Shaping a nanobody against a BolA protein

A protein surface built from strands, loops and helices poses a mixed chemical problem. A binder has to cover its nonpolar patches closely while offering hydrogen bonds to the polar groups it cuts off from water. Here that surface belongs to a BolA protein from Chytriomycetaceae, and the binder is a nanobody with three variable loops, CDR1 to CDR3. All structures and outcomes below are computed predictions, untested by experiment.

Target sequence: MFQAARTLALRSTPLRRFSAAAAAATGLTQGEERIYKLLQSSLAPAKLNVKDVSGGCGAMYAVEVASVKFKGQSLVKQHRMVVAAIEEEIKSAHGVQIKTEVAEN

Starting nanobody: EVQLVESGGGLVQTGDSLRLSCAASGSLEGLQSMAWFRQAPGKQRELVARVFIDGSTEYADFAKVRFTISRDTAKQTVYLQMSSLRPEDTAVYYCAVVIFYIAYWGQGTQVTVSS

Structure prediction before any mutation:
């Protein structure tokens, strides 16, 4: 958003309230960045992608994460590990779409 | 596993109304919210409206006047009533539910608004 390089929807693409603006030369919103850091510190991921899929308003996130910590864990438990790491950011007003993968080594 | 089926999309004219439906099958234990999102070609998916388990609602600015979200608990169905449709409302509309913080998505229904 905020609106430097624009308002290609607040953007760019990424976005709002709280959002965006002008914050991220990296392309992540503040909400995306907070979730990314939480997952990075908690799950030591081999691959990690975090995206606000609600147009920048923080209502819904998509997370893709590969971690060796998922080895031997059921899919349900892998998803619960992700939720536990970021629960503070995704309280009852927010949701997360989760894809997990077991990382090798 | 919950499954979501959207219906009610189609081709309509500017100024028309349209009602989208999303029926959920499976257990909704732990449900926190149900919502409609949309994605126009080449754009990011965006929230249109959301209803929380306590009945409160949240709307995107573009939807506040023209769209109404509602829920029929007995049918496990969420609706989006869209009025005064405009070409810029053309998008695939997705239903979503949040259960124990995890989002589940439908396949989407196309809404096309012609001039």
């Amino acid at each position: 958003m905020f609106q430097a390089a624009r308002t290609l929807a607040l953007r760019s693409t990424p976005l709002r309230r709280f959002s965006a603006a002008a914050a991220a030369a990296t392309g992540l919103t503040q909400g995306e960045e907070r979730i990314y850091k939480l997952l990075q510190s908690s799950l030591a991921p081999a691959k990690l992608n975090v995206k606000d899929v609600s147009g920048g308003c923080g209502a819904m996130y998509a997370v893709e994460v590969a971690s060796v910590k998922f080895k031997g864990q059921s899919l349900v438990k892998q998803h619960r590990m992700v939720v536990a790491a970021i629960e503070e950011e995704i309280k009852s007003a927010h949701g997360v779409q989760i894809k997990t993968e077991v990382a090798e080594n | 596993e919950v499954q979501l089926v959207e219906s009610g999309g189609g081709l309509v004219q500017t100024g028309d109304s349209l009602r989208l439906s999303c029926a959920a099958s499976g257990s909704l234990e732990g449900l926190q919210s149900m919502a409609w999102f949309r994605q126009a070609p080449g754009k990011q998916r965006e929230l249109v409206a959301r209803v929380f388990i306590d009945g409160s609602t949240e709307y995107a600015d573009f939807a506040k006047v023209r769209f109404t979200i509602s829920r029929d608990t007995a049918k496990q169905t969420v609706y989006l009533q869209m009025s005064s449709l405009r070409p810029e409302d053309t998008a695939v509309y997705y239903c979503a539910v949040v259960i124990f913080y995890i989002a589940y998505w439908g396949q989407g229904t196309q809404v096309t608004v012609s001039s």

Residues are numbered sequentially along each chain, without an antibody numbering scheme. Each candidate is built on the best design so far, the incumbent, and compared with it. The starting nanobody cannot be placed reliably on the target.

The first candidate, V98I, lengthens a CDR3 side chain with no established contacts. Predicted affinity shows no real departure from the incumbent's. The placement stays uncertain, and Val98 is kept.

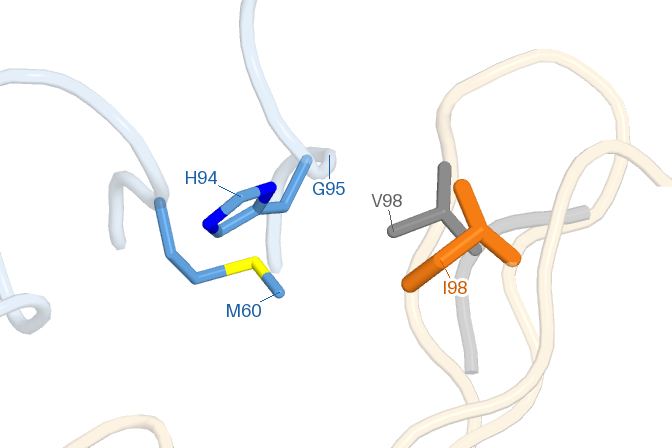
V98I near the target's Met60, His94 and Gly95, with the old side chain gray, the new one orange and target residues blue. Here and below, any dashes link polar atoms that lie close in one sampled model; the text goes by what most predictions agree on, which may be fewer bonds.

A103V enlarges another CDR3 residue whose partners are unknown. The modelled result is essentially no change in binding. There is still no dependable complex to interpret, and the replacement is dropped.

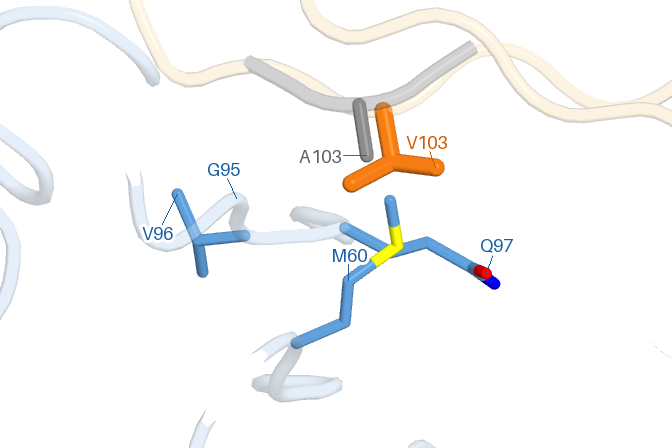
A103V with the target's Met60, Gly95, Val96 and Gln97.

S33W exchanges a small CDR1 serine, also without defined contacts, for tryptophan. It is predicted to enhance affinity greatly and becomes the incumbent. The nanobody now settles into position, with Trp33 lying against the target's Met60, Ala93 and His94 and hydrogen bonding to the backbone of its Ser92. The indole probably anchors the complex by combining a broad nonpolar face with a hydrogen bond donor.

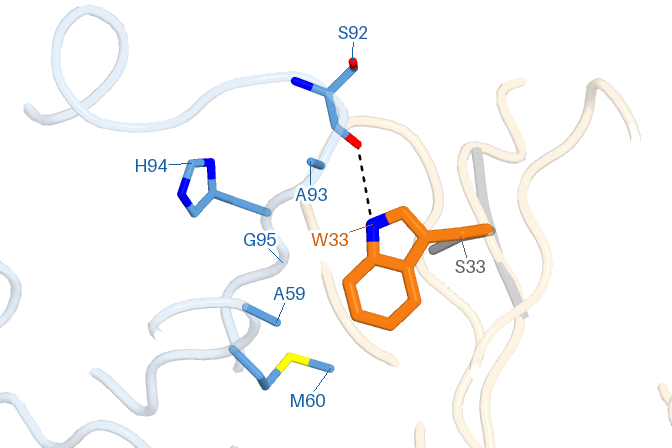
S33W in superposition, with the target's Met60, Ser92, Ala93 and His94.

G55F adds a ring in CDR2, where glycine has no persistent contact. In binding, this presumably leaves the nanobody on par with the incumbent. Phenylalanine finds no lasting partner either, so Gly55 stays.

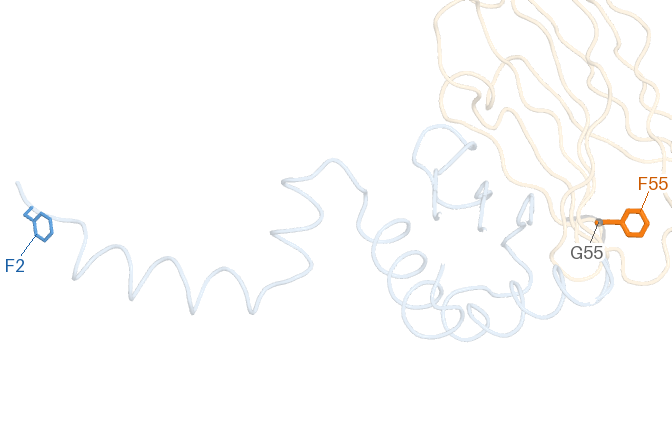
G55F with the target's Phe2.

A103S adds a hydroxyl to an alanine that touches the target's Met60 and Gln97 and pairs, backbone to backbone, with its Val96. The mutant should bind more avidly than the incumbent and takes its place. Ser103 keeps the Met60 contact and the pairing, and adds hydrogen bonds to the backbone of Val96 and Gln97. A small hydroxyl seems well suited to the polar groups along this strand. Nearby, binder Gln44 meets target Lys51, while binder Arg45 reaches target Val53 and bonds to Gln97, which loses its bond to binder Trp105.

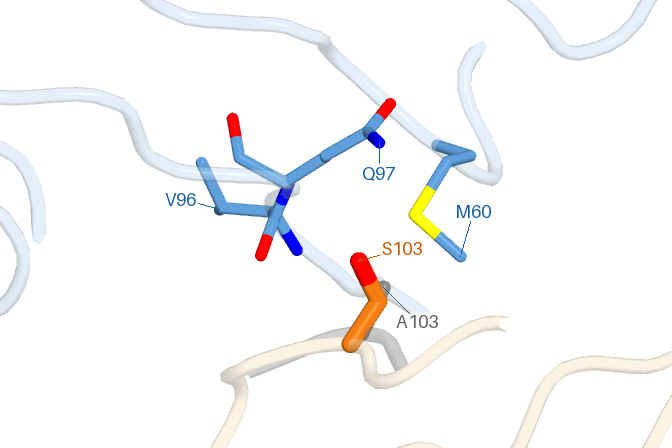
A103S with the target's Met60, Val96 and Gln97.

F100Q replaces a CDR3 ring that has no regular hold on the target. The variant is expected roughly to equal the incumbent in binding. Glutamine is likewise unengaged, and the candidate is set aside.

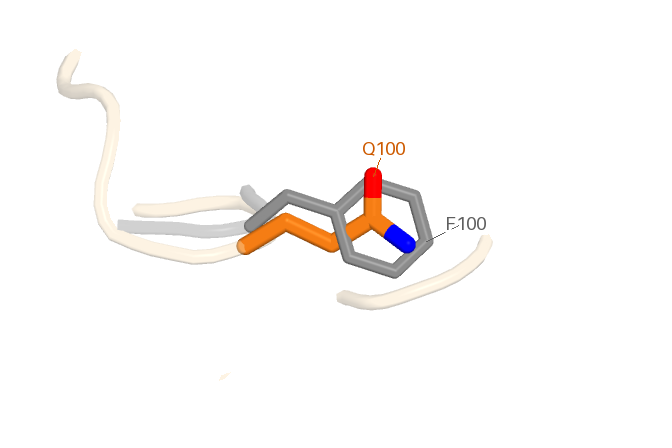
F100Q, with no target residue close enough to draw.

Y101D/I102F alters adjacent CDR3 residues. Tyr101 rests on the target's Val83, Ile90 and Lys91 and pairs with its Val96 backbone, while Ile102 touches target Val83 and Ile98. Predicted affinity declines steeply, and the pair is rejected. No reliable complex remains. A carboxylate may be costly beside these nonpolar residues, or the phenyl ring may fit poorly, but the effects cannot be separated.

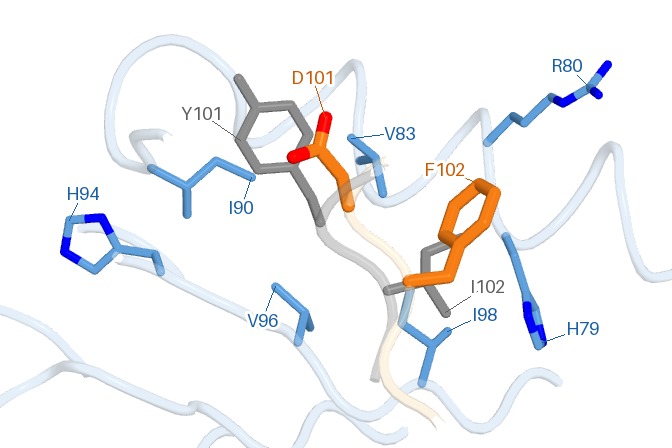
Y101D/I102F in superposition, with target residues including Val83, Ile90, Val96 and Ile98.

F52I replaces a CDR2 ring that leans on the target's Ala93. The prediction is a regression in binding, so Phe52 stays. Isoleucine makes no stable contact, and binder Gln44 parts from target Lys51. The shorter, branched side chain probably cannot reach as the ring does.

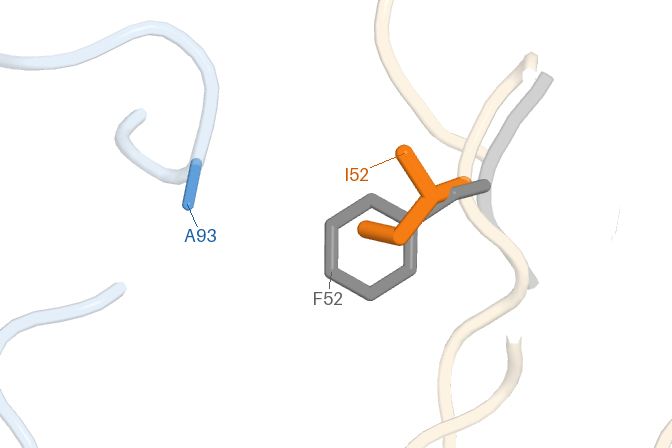
F52I with the target's Ala93.

R50I removes a CDR2 arginine that hydrogen bonds to the backbone of target Ala93. It is predicted to reduce affinity sharply and is discarded. The nanobody loses its defined position, plausibly because isoleucine has neither the length nor the donor groups to make that bond.

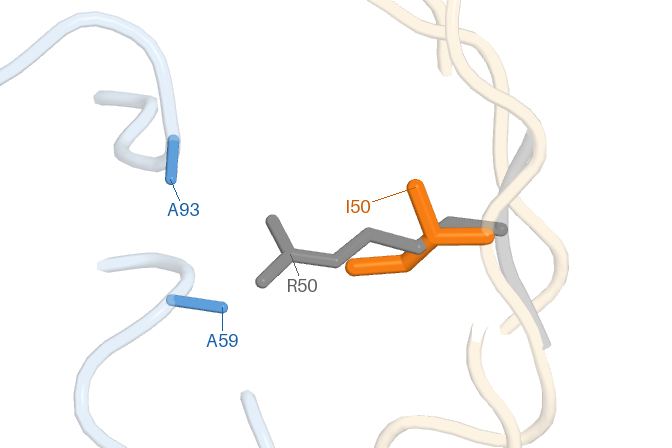
R50I in superposition, with the target's Ala59 and Ala93.

W33L replaces the indole that now covers the target's Ala59, Met60, Ala93 and His94 and bonds to its Ser92 backbone. This presumably makes the binder far inferior to the incumbent, which stands. Leucine touches only His94. The binder also loses the contact of Arg45 with target Val53, and the hydrogen bonds from Gln32 and Leu47 to the backbone of target Ser92 and Ser54, respectively. Nonpolar character alone appears insufficient here.

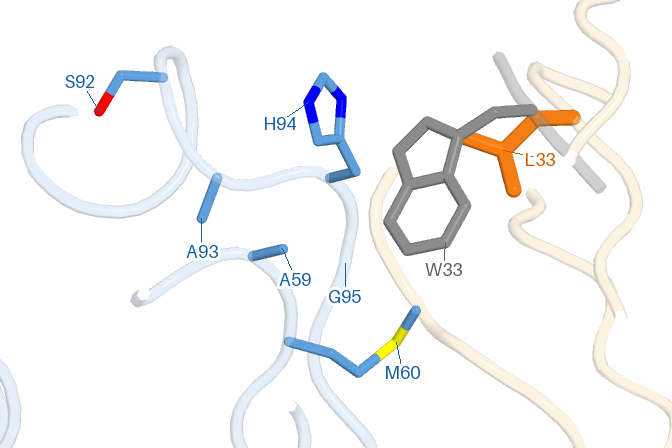
W33L with the target's Ala59, Met60, Ser92, Ala93 and His94.

Y101R changes the tyrosine lying on the target's Val83, Ile90 and Lys91. The mutant should bind more tightly and becomes the incumbent. Arginine retains those contacts and the Val96 pairing, reaches target Ser92, and hydrogen bonds to the backbone of Ile90 and Lys91. Its flexible stem likely preserves packing while its polar tip satisfies loop carbonyls. Binder Gln32 also settles against target Ser92, and Trp33 gains a bond to the target's His94 backbone.

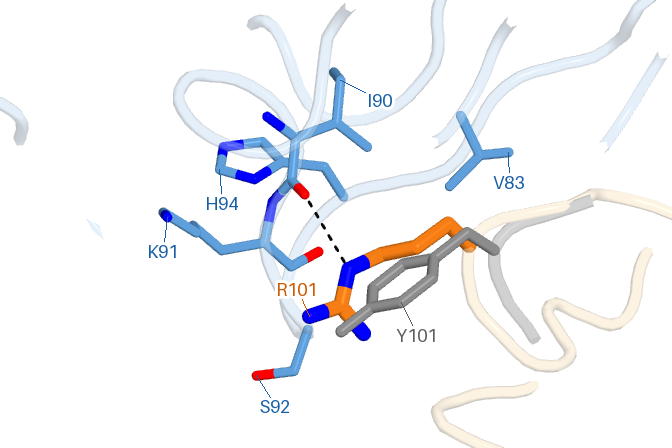
Y101R with the target's Val83, Ile90, Lys91 and Ser92.

F100Q/R101Q replaces that arginine together with Phe100, which only grazes target Val83. The variant is expected to surpass the incumbent in binding, and both replacements are carried forward. The nanobody shifts, with Gln100 still just brushing Val83. Gln101 keeps the target's Ile90, Lys91 and Val96 pairing but gives up arginine's other interactions, and binder Gln32 loses its bond to target Ser92. These contacts do not explain the gain. F100Q was neutral earlier, which hints at a role for R101Q, but that replacement is never tried alone.

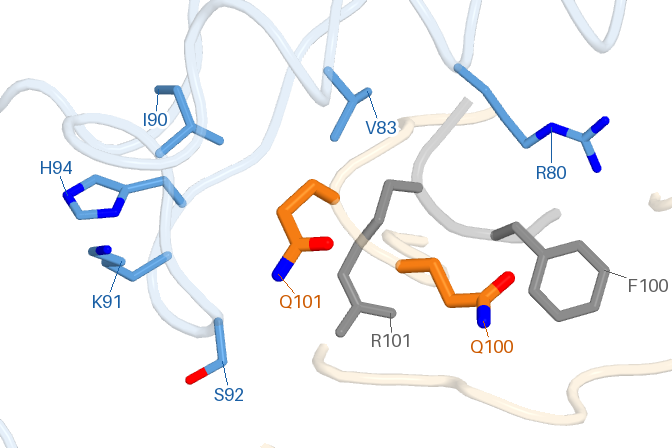
F100Q/R101Q with target residues including Val83, Ile90 and Lys91.

R50G/F52Q changes both the arginine bonded to the target's Ala93 backbone and the phenylalanine now touching its Arg11 and Ala93. Computed affinity falls far below the incumbent's, and neither replacement is kept. Neither new residue holds the target, and the nanobody moves. Binder Trp33 loses target Ala59 and its bond to Ser92, and binder Gln32 also leaves Ser92. This agrees with the earlier single replacements and suggests that CDR2 helps keep the tryptophan seated.

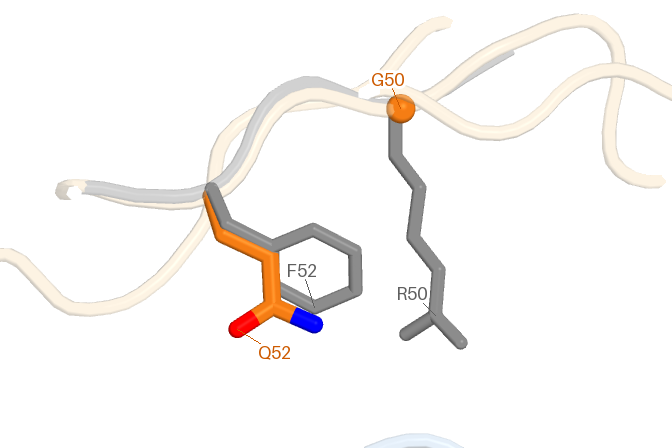
R50G/F52Q in superposition, with no target residue close enough to draw.

W33Y/Q101Y puts tyrosine in place of the tryptophan spanning the target's Ala59, Met60 and Ser92 to His94, and of the glutamine beside its Ile90 and Lys91. A large regression in binding is predicted, so the incumbent remains. In a shifted complex, Tyr33 touches Met60 and Ala93 and bonds to the Ala59 backbone, but loses Ser92 and His94. Tyr101 regains target Val83, while binder Arg45 loses target Val53 and Gln97, and binder Leu47 its bond to target Ser54. Earlier incumbents tolerated Tyr101, making position 33 the likelier cause, though this is unproven.

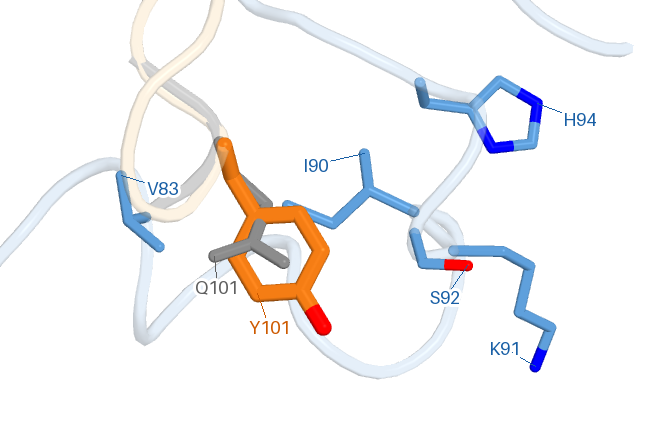
The Q101Y replacement with the target's Val83, Ile90 and Lys91.

S103T adds a methyl to the serine that touches target Met60 and bonds to the backbone of Val96 and Gln97. It is predicted to weaken binding greatly and is rejected. The complex becomes uncertain even though the hydroxyl survives. A branch so near the paired backbones may simply have no room.

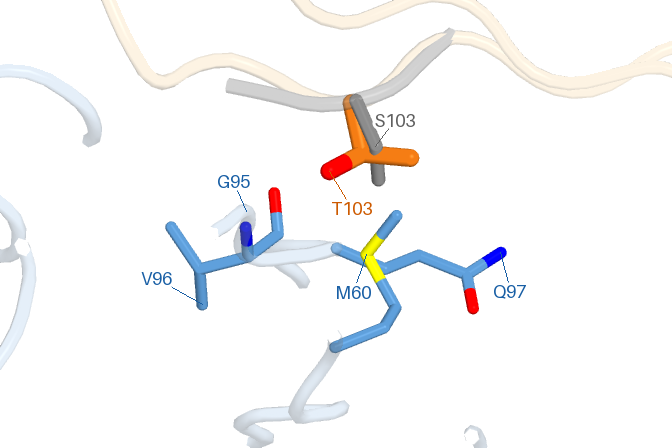
S103T in superposition, with the target's Met60, Gly95, Val96 and Gln97.

Y59V/S103M changes the same serine along with the binder's Tyr59, a CDR2 residue that skims target Leu15. The resulting nanobody presumably binds much less well than the incumbent and is dropped. It has no dependable placement. Methionine lacks the hydroxyl and could crowd the strand, although Y59V may contribute too.

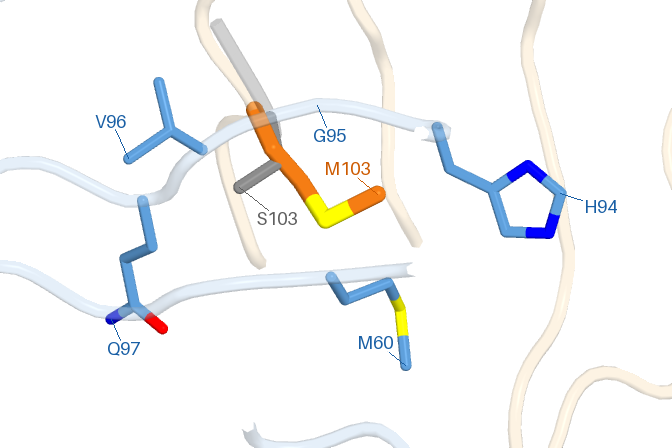
The S103M replacement with the target's Met60, Gly95, Val96 and Gln97.

F52W/Q101I enlarges the ring on the target's Arg11 and Ala93 and replaces the glutamine on its Ile90 and Lys91. The mutant should bind far less avidly, and the incumbent is retained. Again no convincing complex forms. Either the added bulk or a branched residue at the backbone pairing could be responsible.

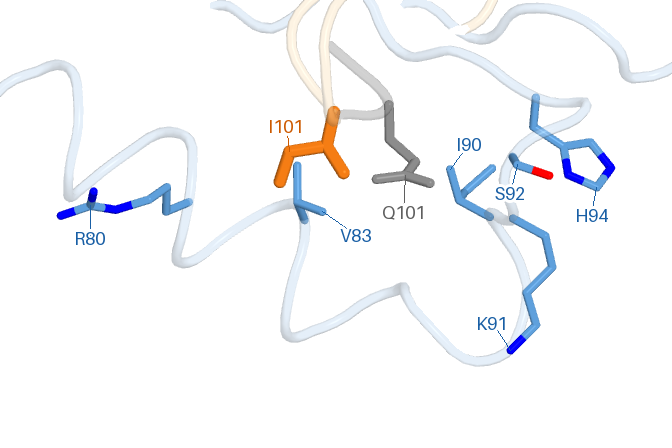
The Q101I replacement in superposition, with target residues including Val83, Ile90 and Lys91.

The best design overall carries S33W/F100Q/Y101Q/A103S. It has a confidently modelled interface and is predicted to bind far better than the starting nanobody.

Final nanobody: EVQLVESGGGLVQTGDSLRLSCAASGSLEGLQWMAWFRQAPGKQRELVARVFIDGSTEYADFAKVRFTISRDTAKQTVYLQMSSLRPEDTAVYYCAVVIQQISYWGQGTQVTVSS

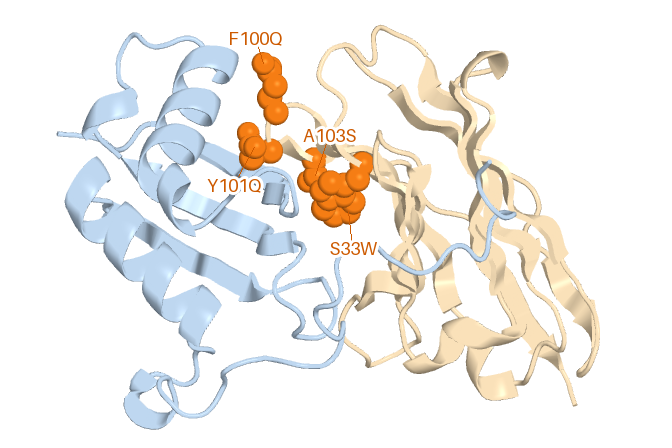
The whole final complex, with the target pale blue, the binder pale orange and side chains that differ from the start as orange spheres.

The predictions favor tryptophan at binder position 33, covering the target's Ala59, Met60, Ala93 and His94 while bonding to its loop backbone. Beside it, they favor the long donor Arg50 and the phenyl ring of Phe52, both meeting target Ala93. In CDR3, positions 101 and 103 pair with the target's Val96 backbone. Position 101 does best with a long, polar-tipped residue such as glutamine or arginine, and position 103 with the small hydroxyl of serine. Between them, Ile102 provides nonpolar contact with target Val83 and Ile98. The framework's Phe37, Arg45, Leu47 and Trp105 extend the interface over target Val53, Ser54, Met60 and Gln97, though none is varied here.

The predictions disfavor aliphatic substitutes for the binder's Trp33, Arg50 or Phe52, and anything larger than serine at 103. Aspartate and isoleucine at 101 are suspect, but are seen only alongside other changes. Rings at 55 and 100, which barely reach the target if at all, offer no expected benefit.